Substitutions in a nanobody against a DUF2262 protein

The target was a DUF2262 domain-containing protein from Bacillota.

Target sequence: MNLRYVKGSYIDEIPVEGRPVLFVLEGLEEGRCKEAKTYSEAVWEWILSHRLRVMAHAPLLAKFKNERWRNDGEPEITADQIRAYLERINSVYVTYNGDFDVFFATNEIFGDYAIVITMSRDYQFKGLRLL

Starting nanobody, numbered sequentially along the chain: QVQLQESGGGLVQAGGSLRLSCAASGTILSDNLVGWYRQAPGKERELVASISSRGSTDYADSVKGRFTISRDNAKNTVYLQMNSLKPEDTAVYYCAVYVAPRRVKKTLNTYWGQGTQVTVSS

Structure prediction before any mutation:
């Protein structure tokens, strides 16, 4: 990672399969670049190695879309289609010594909202949201 | 405010059965997607079973055929029937509800119970 301090946050754009992923670390003072790098790399490595945990939520998200978020005439979505969106991380927002959020863009399946997975500092699943 | 309370955990021998309950206040469980999660010591919290507002169910591969999620709408309660229990099912079990509030169309929020311990002895 090559984090830069910008307007109160440590920020990097990480290339993943030719696409930039925005990574933001908040809650750490300017001038703490070594701590920011070490912390952020640990979080990022955990995210990459645990992507299957996110995929477990694809069936319930597909059912939620089809039952509660489907417009008239819109085709039903499958768990496999949701799983494809969950393969592509859009951004990561981390609070130093706090929770982190992983955002997945959905190509308008949920309007302007992203699928968001929240994890604790101890890597425990805290929730699934649309933001 | 949304509150969930799990019950029905305990100590059981391998091959035994338990039924967990998740009672809710502040939301109607049958209007929402509900999941059972578990967290074993030193492990990550994992999704075990879910039930949609229309009653469609899904299960993790590790529990298929042994666990059944169901609900009682009159009691605003969701159940997890756990049969043929194994030592690896030992965990704290949590229920979660995914709520889209009527007046806030832009969010889906997750609310958790406090958990109930299940211990399966060999």
């Amino acid at each position: 990672m090559n984090l830069r301090y910008v307007k109160g946050s440590y920020i990097d754009e990480i290339p993943v399969e030719g696409r930039p992923v925005l990574f933001v670390l908040e809650g750490l003072e300017e001038g703490r670049c070594k701590e920011a790098k070490t912390y952020s790399e640990a979080v990022w490595e955990w995210i990459l190695s645990h992507r299957l945990r996110v995929m477990a939520h694809a069936p319930l998200l597909a059912k939620f879309k089809n039952e509660r978020w489907r417009n008239d005439g819109e085709p039903e979505i499958t768990a496999d289609q949701i799983r494809a969106y969950l393969e592509r991380i859009n951004s990561v927002y981390v609070t130093y010594n706090g929770d982190f959020d992983v955002f997945f863009a959905t190509n308008e399946i949920f309007g302007d909202y992203a699928i968001v997975i929240t994890m604790s500092r101890d890597y425990q699943f805290k929730g699934l949201r649309l933001l | 405010q949304v509150q969930l309370q799990e019950s029905g955990g305990g100590l059981v021998q391998a091959g035994g059965s338990l039924r967990l309950s998740c009672a809710a206040s502040g939301t109607i469980l049958s209007d929402n997607l509900v999941g059972w999660y578990r967290q074993a010591p030193g492990k990550e919290r994992e999704l075990v079973a879910s039930i949609s507002s229309r009653g469609s169910t899904d299960y993790a591969d590790s529990v298929k055929g042994r666990f059944t999620i169901s609900r009682d709408n009159a009691k605003n309660t969701v159940y997890l029937q756990m049969n043929s229990l194994k030592p690896e099912d030992t965990a704290v079990y949590y229920c979660a509800v995914y709520v889209a509030p009527r007046r806030v169309k832009k969010t889906l929020n997750t609310y958790w119970g406090q958990g109930t311990q299940v211990t399966v002895s060999s």

All structures and binding effects described here were computed, and none was measured.

Round 1 combined S50N in the nanobody's CDR2 with Y98Q in CDR3. S50 had grazed target L60, and Y98 had rested against target L128. The pair was predicted to weaken binding greatly, and no reliable bound arrangement emerged. Losing an aromatic ring beside a leucine may have hurt, but the two effects could not be separated.

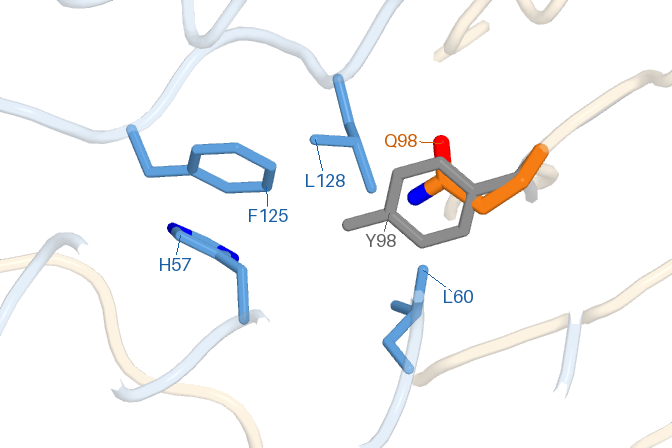
Y98Q near target H57, L60, F125 and L128, with the old side chain gray, the new one orange and target residues blue. Only one of the repeated predictions is pictured each time, with dashes for its possible hydrogen bonds; the text follows the consensus of the predictions, so the two can differ.

Round 2 tried D58N in CDR2, where the aspartate formed a salt bridge with target K63. Predicted binding weakened sharply, and the starting design remained the incumbent. The variant could not be placed with confidence. Asparagine keeps roughly the shape of aspartate, so the missing charge was the likely cause.

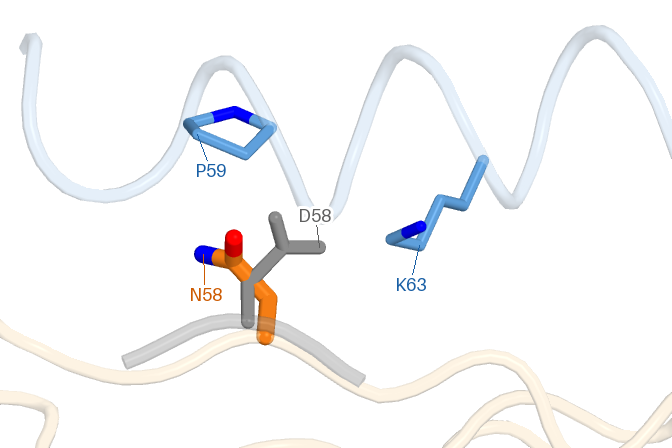
D58N beside target P59 and K63.

Round 3 made A100S at a CDR3 position that only brushed target R68. This was predicted to strengthen binding, and the variant became the incumbent. S100 lay against target F64 and made a backbone hydrogen bond to R68, suggesting that a small polar residue let the loop settle closer to that helix.

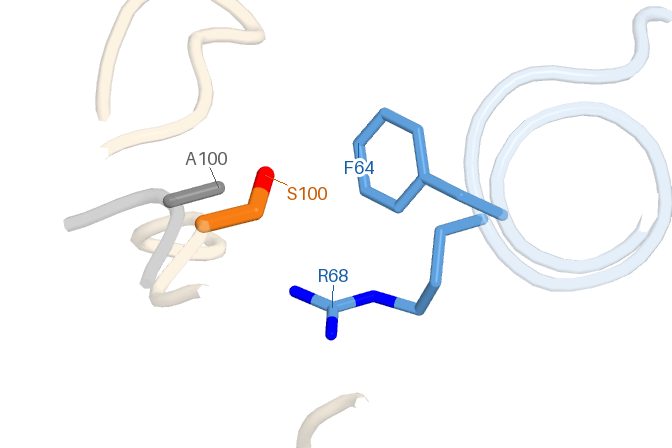
A100S with target F64 and R68.

In round 4, D31E lengthened a CDR1 residue whose backbone hydrogen-bonded to target R68. Predicted binding was essentially unchanged, so the incumbent stayed. E31 kept the bond, which probably depended little on side-chain length.

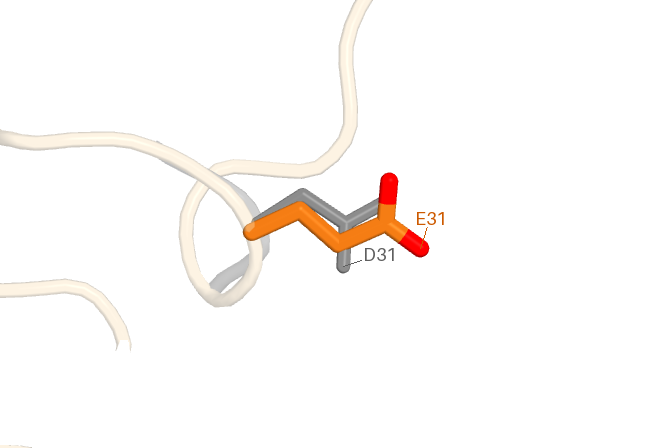
D31E, with no target residue close enough to draw.

Round 5 introduced S56T in CDR2, where the serine both leaned on target K63 and hydrogen-bonded to it. The substitution was predicted to weaken binding and was dropped. T56 still touched K63, but its hydrogen bond disappeared, as did the one from the backbone of binder T57. The added methyl group may have disturbed the fit around the lysine.

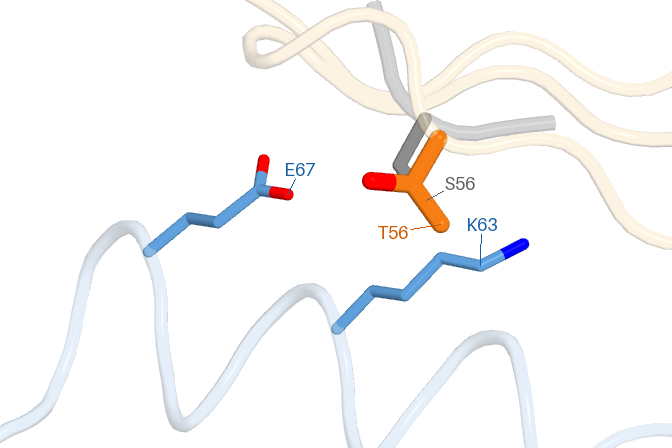
S56T near target K63 and E67.

Round 6 paired S52Y with T57P in CDR2. S52 had contacted target K63 and hydrogen-bonded to target E67, while the T57 backbone had bonded to K63. Together they were predicted to weaken binding severely, leaving the incumbent in place. No dependable complex was obtained. Tyrosine's bulk, proline's backbone restriction or both could have been responsible.

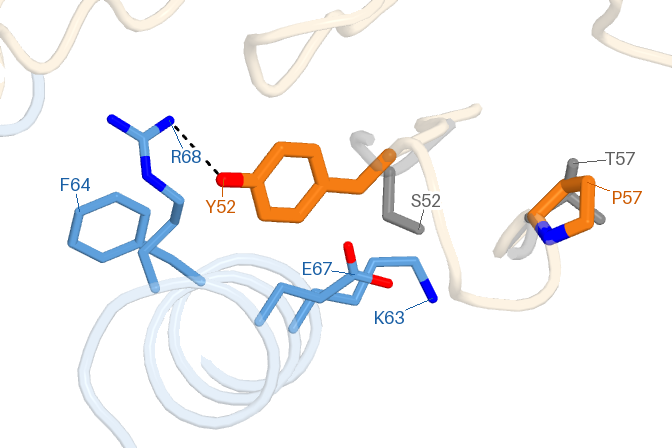
S52Y and T57P with target K63, F64, E67 and R68.

In round 7, D58Y put an aromatic ring in place of the salt-bridge partner of target K63. Modelled binding was far weaker, and the substitution was discarded. The nanobody's placement became uncertain, plausibly because tyrosine could not supply the negative charge.

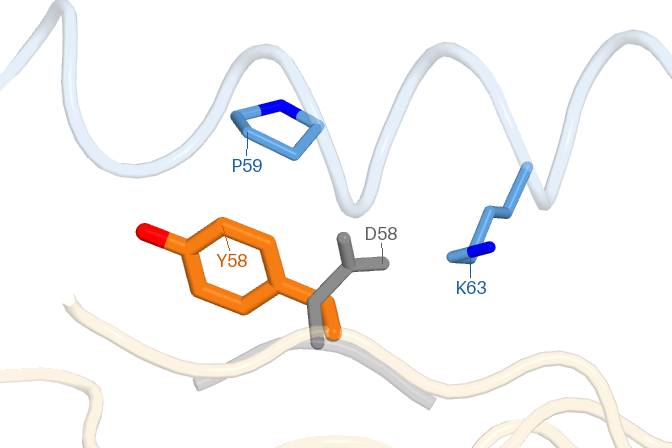
D58Y beside target P59 and K63.

Round 8 tested G55D at a CDR2 position with no consistent target contact. It left predicted binding about the same and was not kept. The aspartate found no steady partner either, so adding an acid to this loop apparently did little by itself.

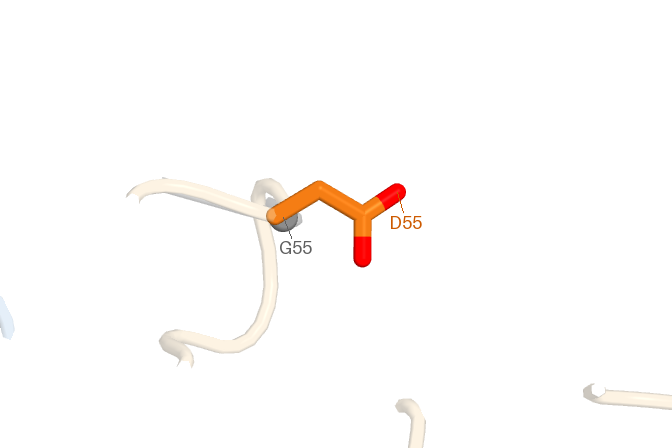
G55D, with no target residue within drawing range.

Round 9 made D58L, exchanging the acid that paired with target K63 for a hydrophobic side chain. This was predicted to weaken binding greatly, and D58 stayed. No trustworthy bound structure resulted. An amide, an aromatic and an aliphatic residue had now fared alike, pointing to their shared loss of charge.

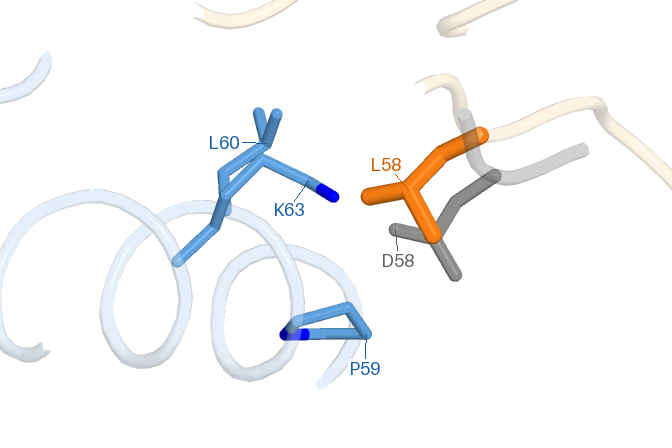
D58L near target P59, L60 and K63.

In round 10, T57V altered the CDR2 residue whose backbone bonded to target K63. Predicted binding held level, and the incumbent stood. Valine, similar in shape to threonine, preserved that bond, suggesting that the hydroxyl was dispensable.

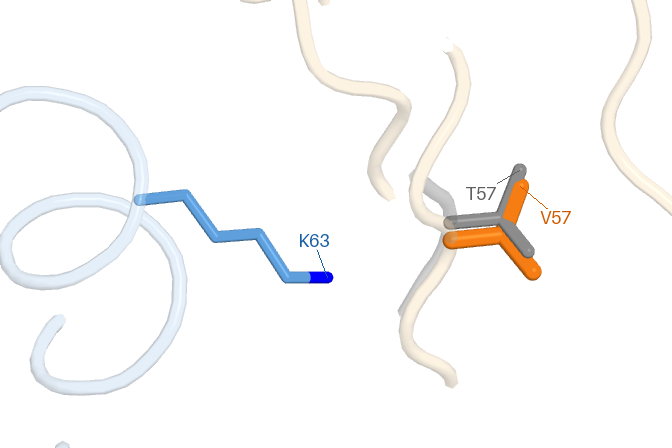
T57V with target K63.

Round 11 tried P101H in CDR3, where the proline lightly touched target R68. Little change in binding was predicted, and the proline was retained. H101 had no steady contact, and binder S100 lost its backbone bond to R68. The contacts did not explain why that loss cost so little.

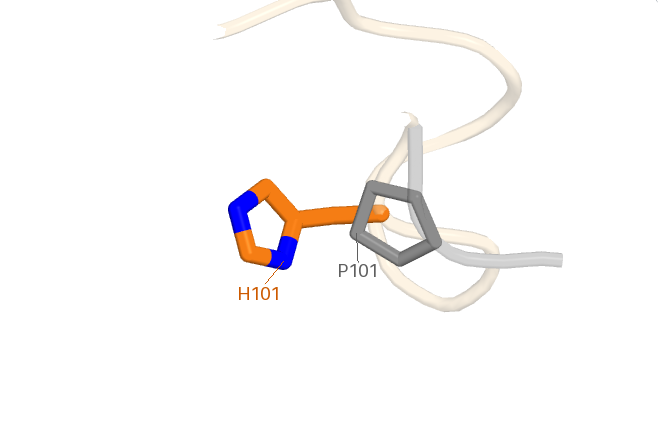
P101H, with no target residue near enough to show.

Round 12 made K106N in CDR3, at a lysine that lay against target W69 in the incumbent. The predicted effect on binding was neutral, so K106 stayed. Asparagine only skimmed target W69 and Y113, implying that the lysine's packing had contributed little.

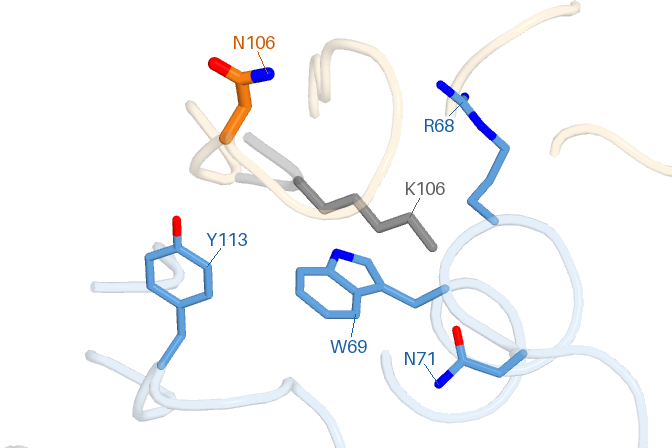
K106N among target R68, W69, N71 and Y113.

In round 13, T107G removed a CDR3 side chain that rested on target Y113. Binding was predicted to strengthen, and T107G joined A100S in the incumbent. G107 made only glancing contact with target W69, Y113 and L130, but the rest of the loop changed partners. Binder P101 gained a backbone hydrogen bond to target R68, and binder K105 took over from K106 against W69 while hydrogen-bonding to target N71. Binder R102 also no longer sat near the like-charged R68. Glycine's backbone freedom probably allowed this rearrangement.

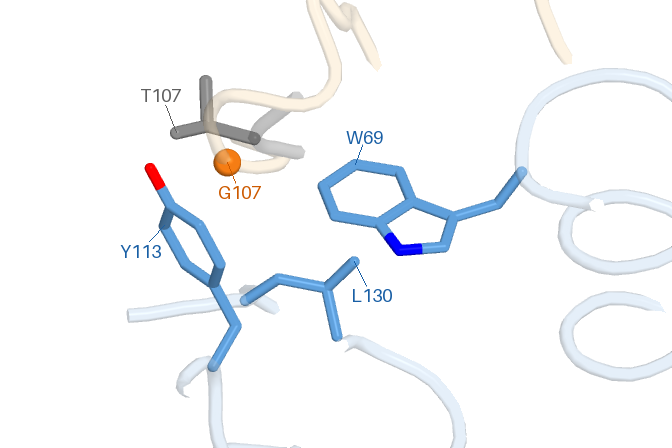
T107G with target W69, Y113 and L130.

Round 14 introduced N109G in CDR3, where the asparagine grazed target L128 and R129. It was predicted to weaken binding substantially and was set aside. G109 kept only a faint contact with L128, and binder P101 lost its bond to target R68. Flexibility here may have unsettled the loop.

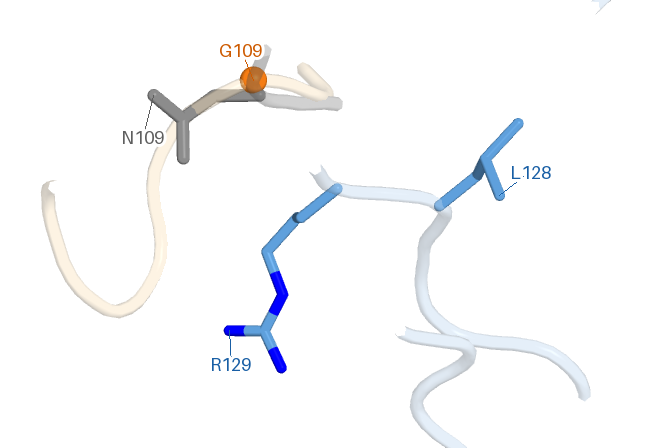
N109G beside target L128 and R129.

Round 15 combined R54G in CDR2 with G107A in CDR3. R54 had lain against target E67 and bonded to it through the backbone, while G107 had brushed target W69, Y113 and L130. Computed binding weakened drastically, and neither substitution was kept. With no reliable complex to inspect, lost packing at E67 and reduced CDR3 freedom both remained possible causes.

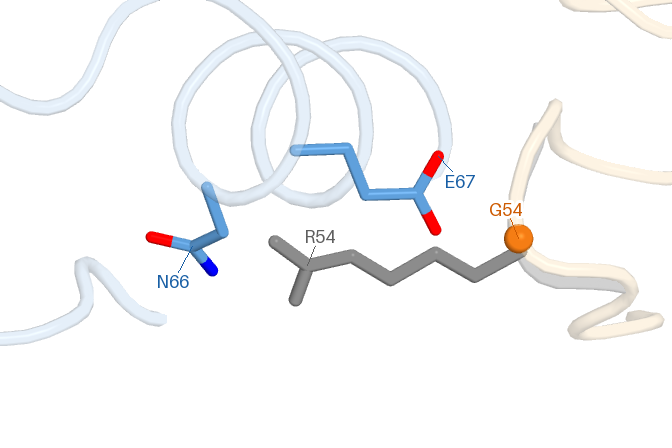
R54G near target N66 and E67.

In round 16, K106V replaced a lysine that by then only skimmed target W69 and Y113. The prediction was for much weaker binding, so the incumbent held. Valine made the same light contacts, but binder Y37 lost its packing against target H57, and binder P101 its bond to target R68. Since asparagine had been tolerated, albeit before T107G, valine's branching near the backbone seemed a likelier cause than lost charge.

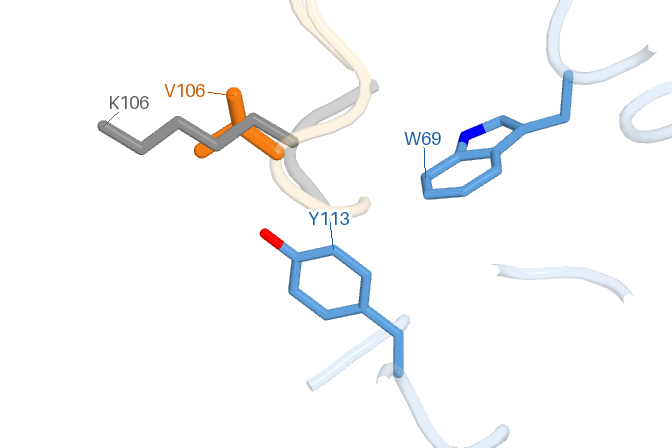
K106V with target W69 and Y113.

Round 17 paired Y98F with N109D in CDR3. Y98 had sat against target L60 and L128, and N109 had lightly touched target L128 and R129. The pair was predicted to strengthen binding, and both entered the incumbent. F98 still pressed on L128, D109 kept the light contacts, and binder L108 gained packing against L128 and R129. Phenylalanine may have suited the hydrophobic surface, and aspartate the nearby arginine, but neither was tested alone.

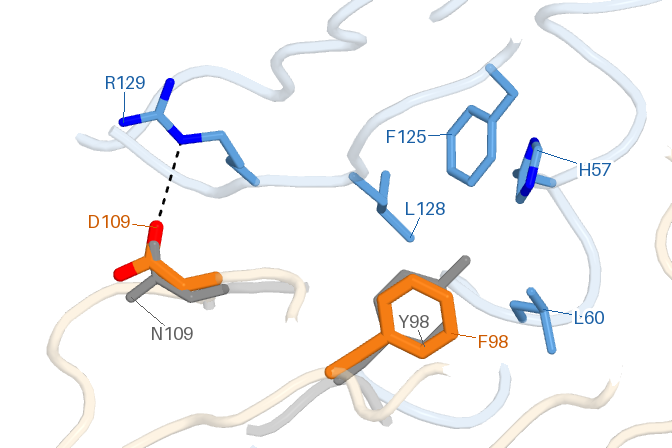
Y98F and N109D with target H57, L60, F125, L128 and R129.

Round 18 made K105L in CDR3. The lysine had lain along target W69 and hydrogen-bonded to target N71 and the backbone of target R70. Predicted binding weakened greatly, and the substitution was rejected. L105 merely grazed target Y113, while binder S100 and P101 both lost their bonds to target R68. Leucine's side chain cannot hydrogen-bond, so the loop probably lost an anchor.

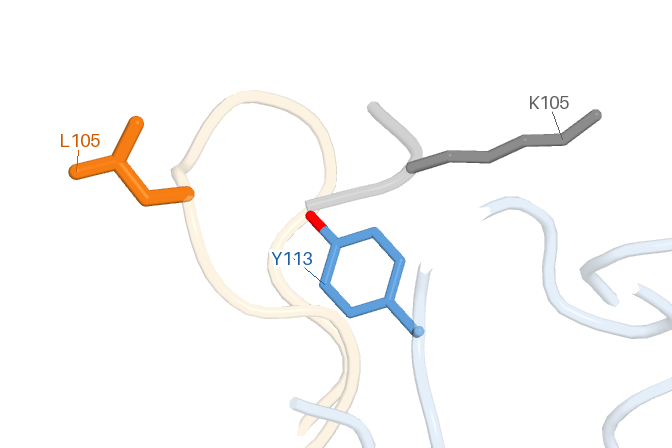
K105L near target Y113, with the old binder overlaid on the new pose.

The best design overall came from round 17. It carried Y98F, A100S, T107G and N109D, which together were predicted to strengthen binding greatly over the start, with a confidently modelled interface.

Final sequence: QVQLQESGGGLVQAGGSLRLSCAASGTILSDNLVGWYRQAPGKERELVASISSRGSTDYADSVKGRFTISRDNAKNTVYLQMNSLKPEDTAVYYCAVFVSPRRVKKGLDTYWGQGTQVTVSS

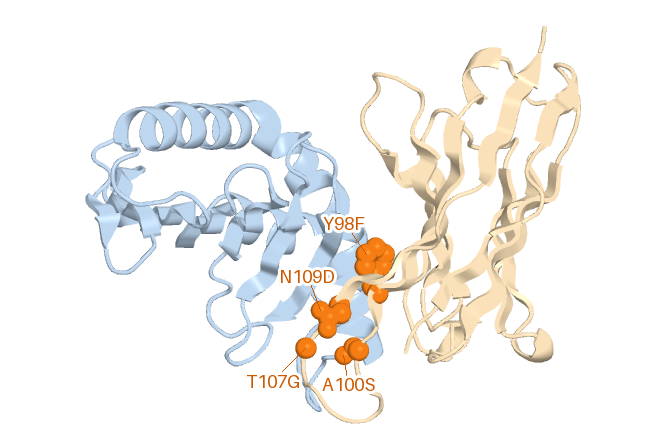
The whole final complex, with the target pale blue, the binder pale orange and side chains that differ from the start as orange spheres.

Against this target, the predictions favored a polar CDR2 facing target K63 and E67, with an acid at binder position 58 and small hydrogen-bonding serines at 52, 53 and 56. Hydrophobic binder residues L33, L47, F98, L108 and W112 covered target L60, F64, F125, L128 and L130. Binder L108, T110 and W112 also hydrogen-bonded to the target strand's backbone, while framework Y37 and E44 engaged target H57 and R53, although none of these five was varied.

In CDR3, the predictions favored serine at 100, glycine at 107, the F98 and D109 pair, and a lysine at 105 reaching target W69, R70 and N71, with the loop's backbone bonded to target R68. They argued against neutralizing binder position 58, adding a branch at 56, or placing leucine at 105, valine at 106 or glycine at 109.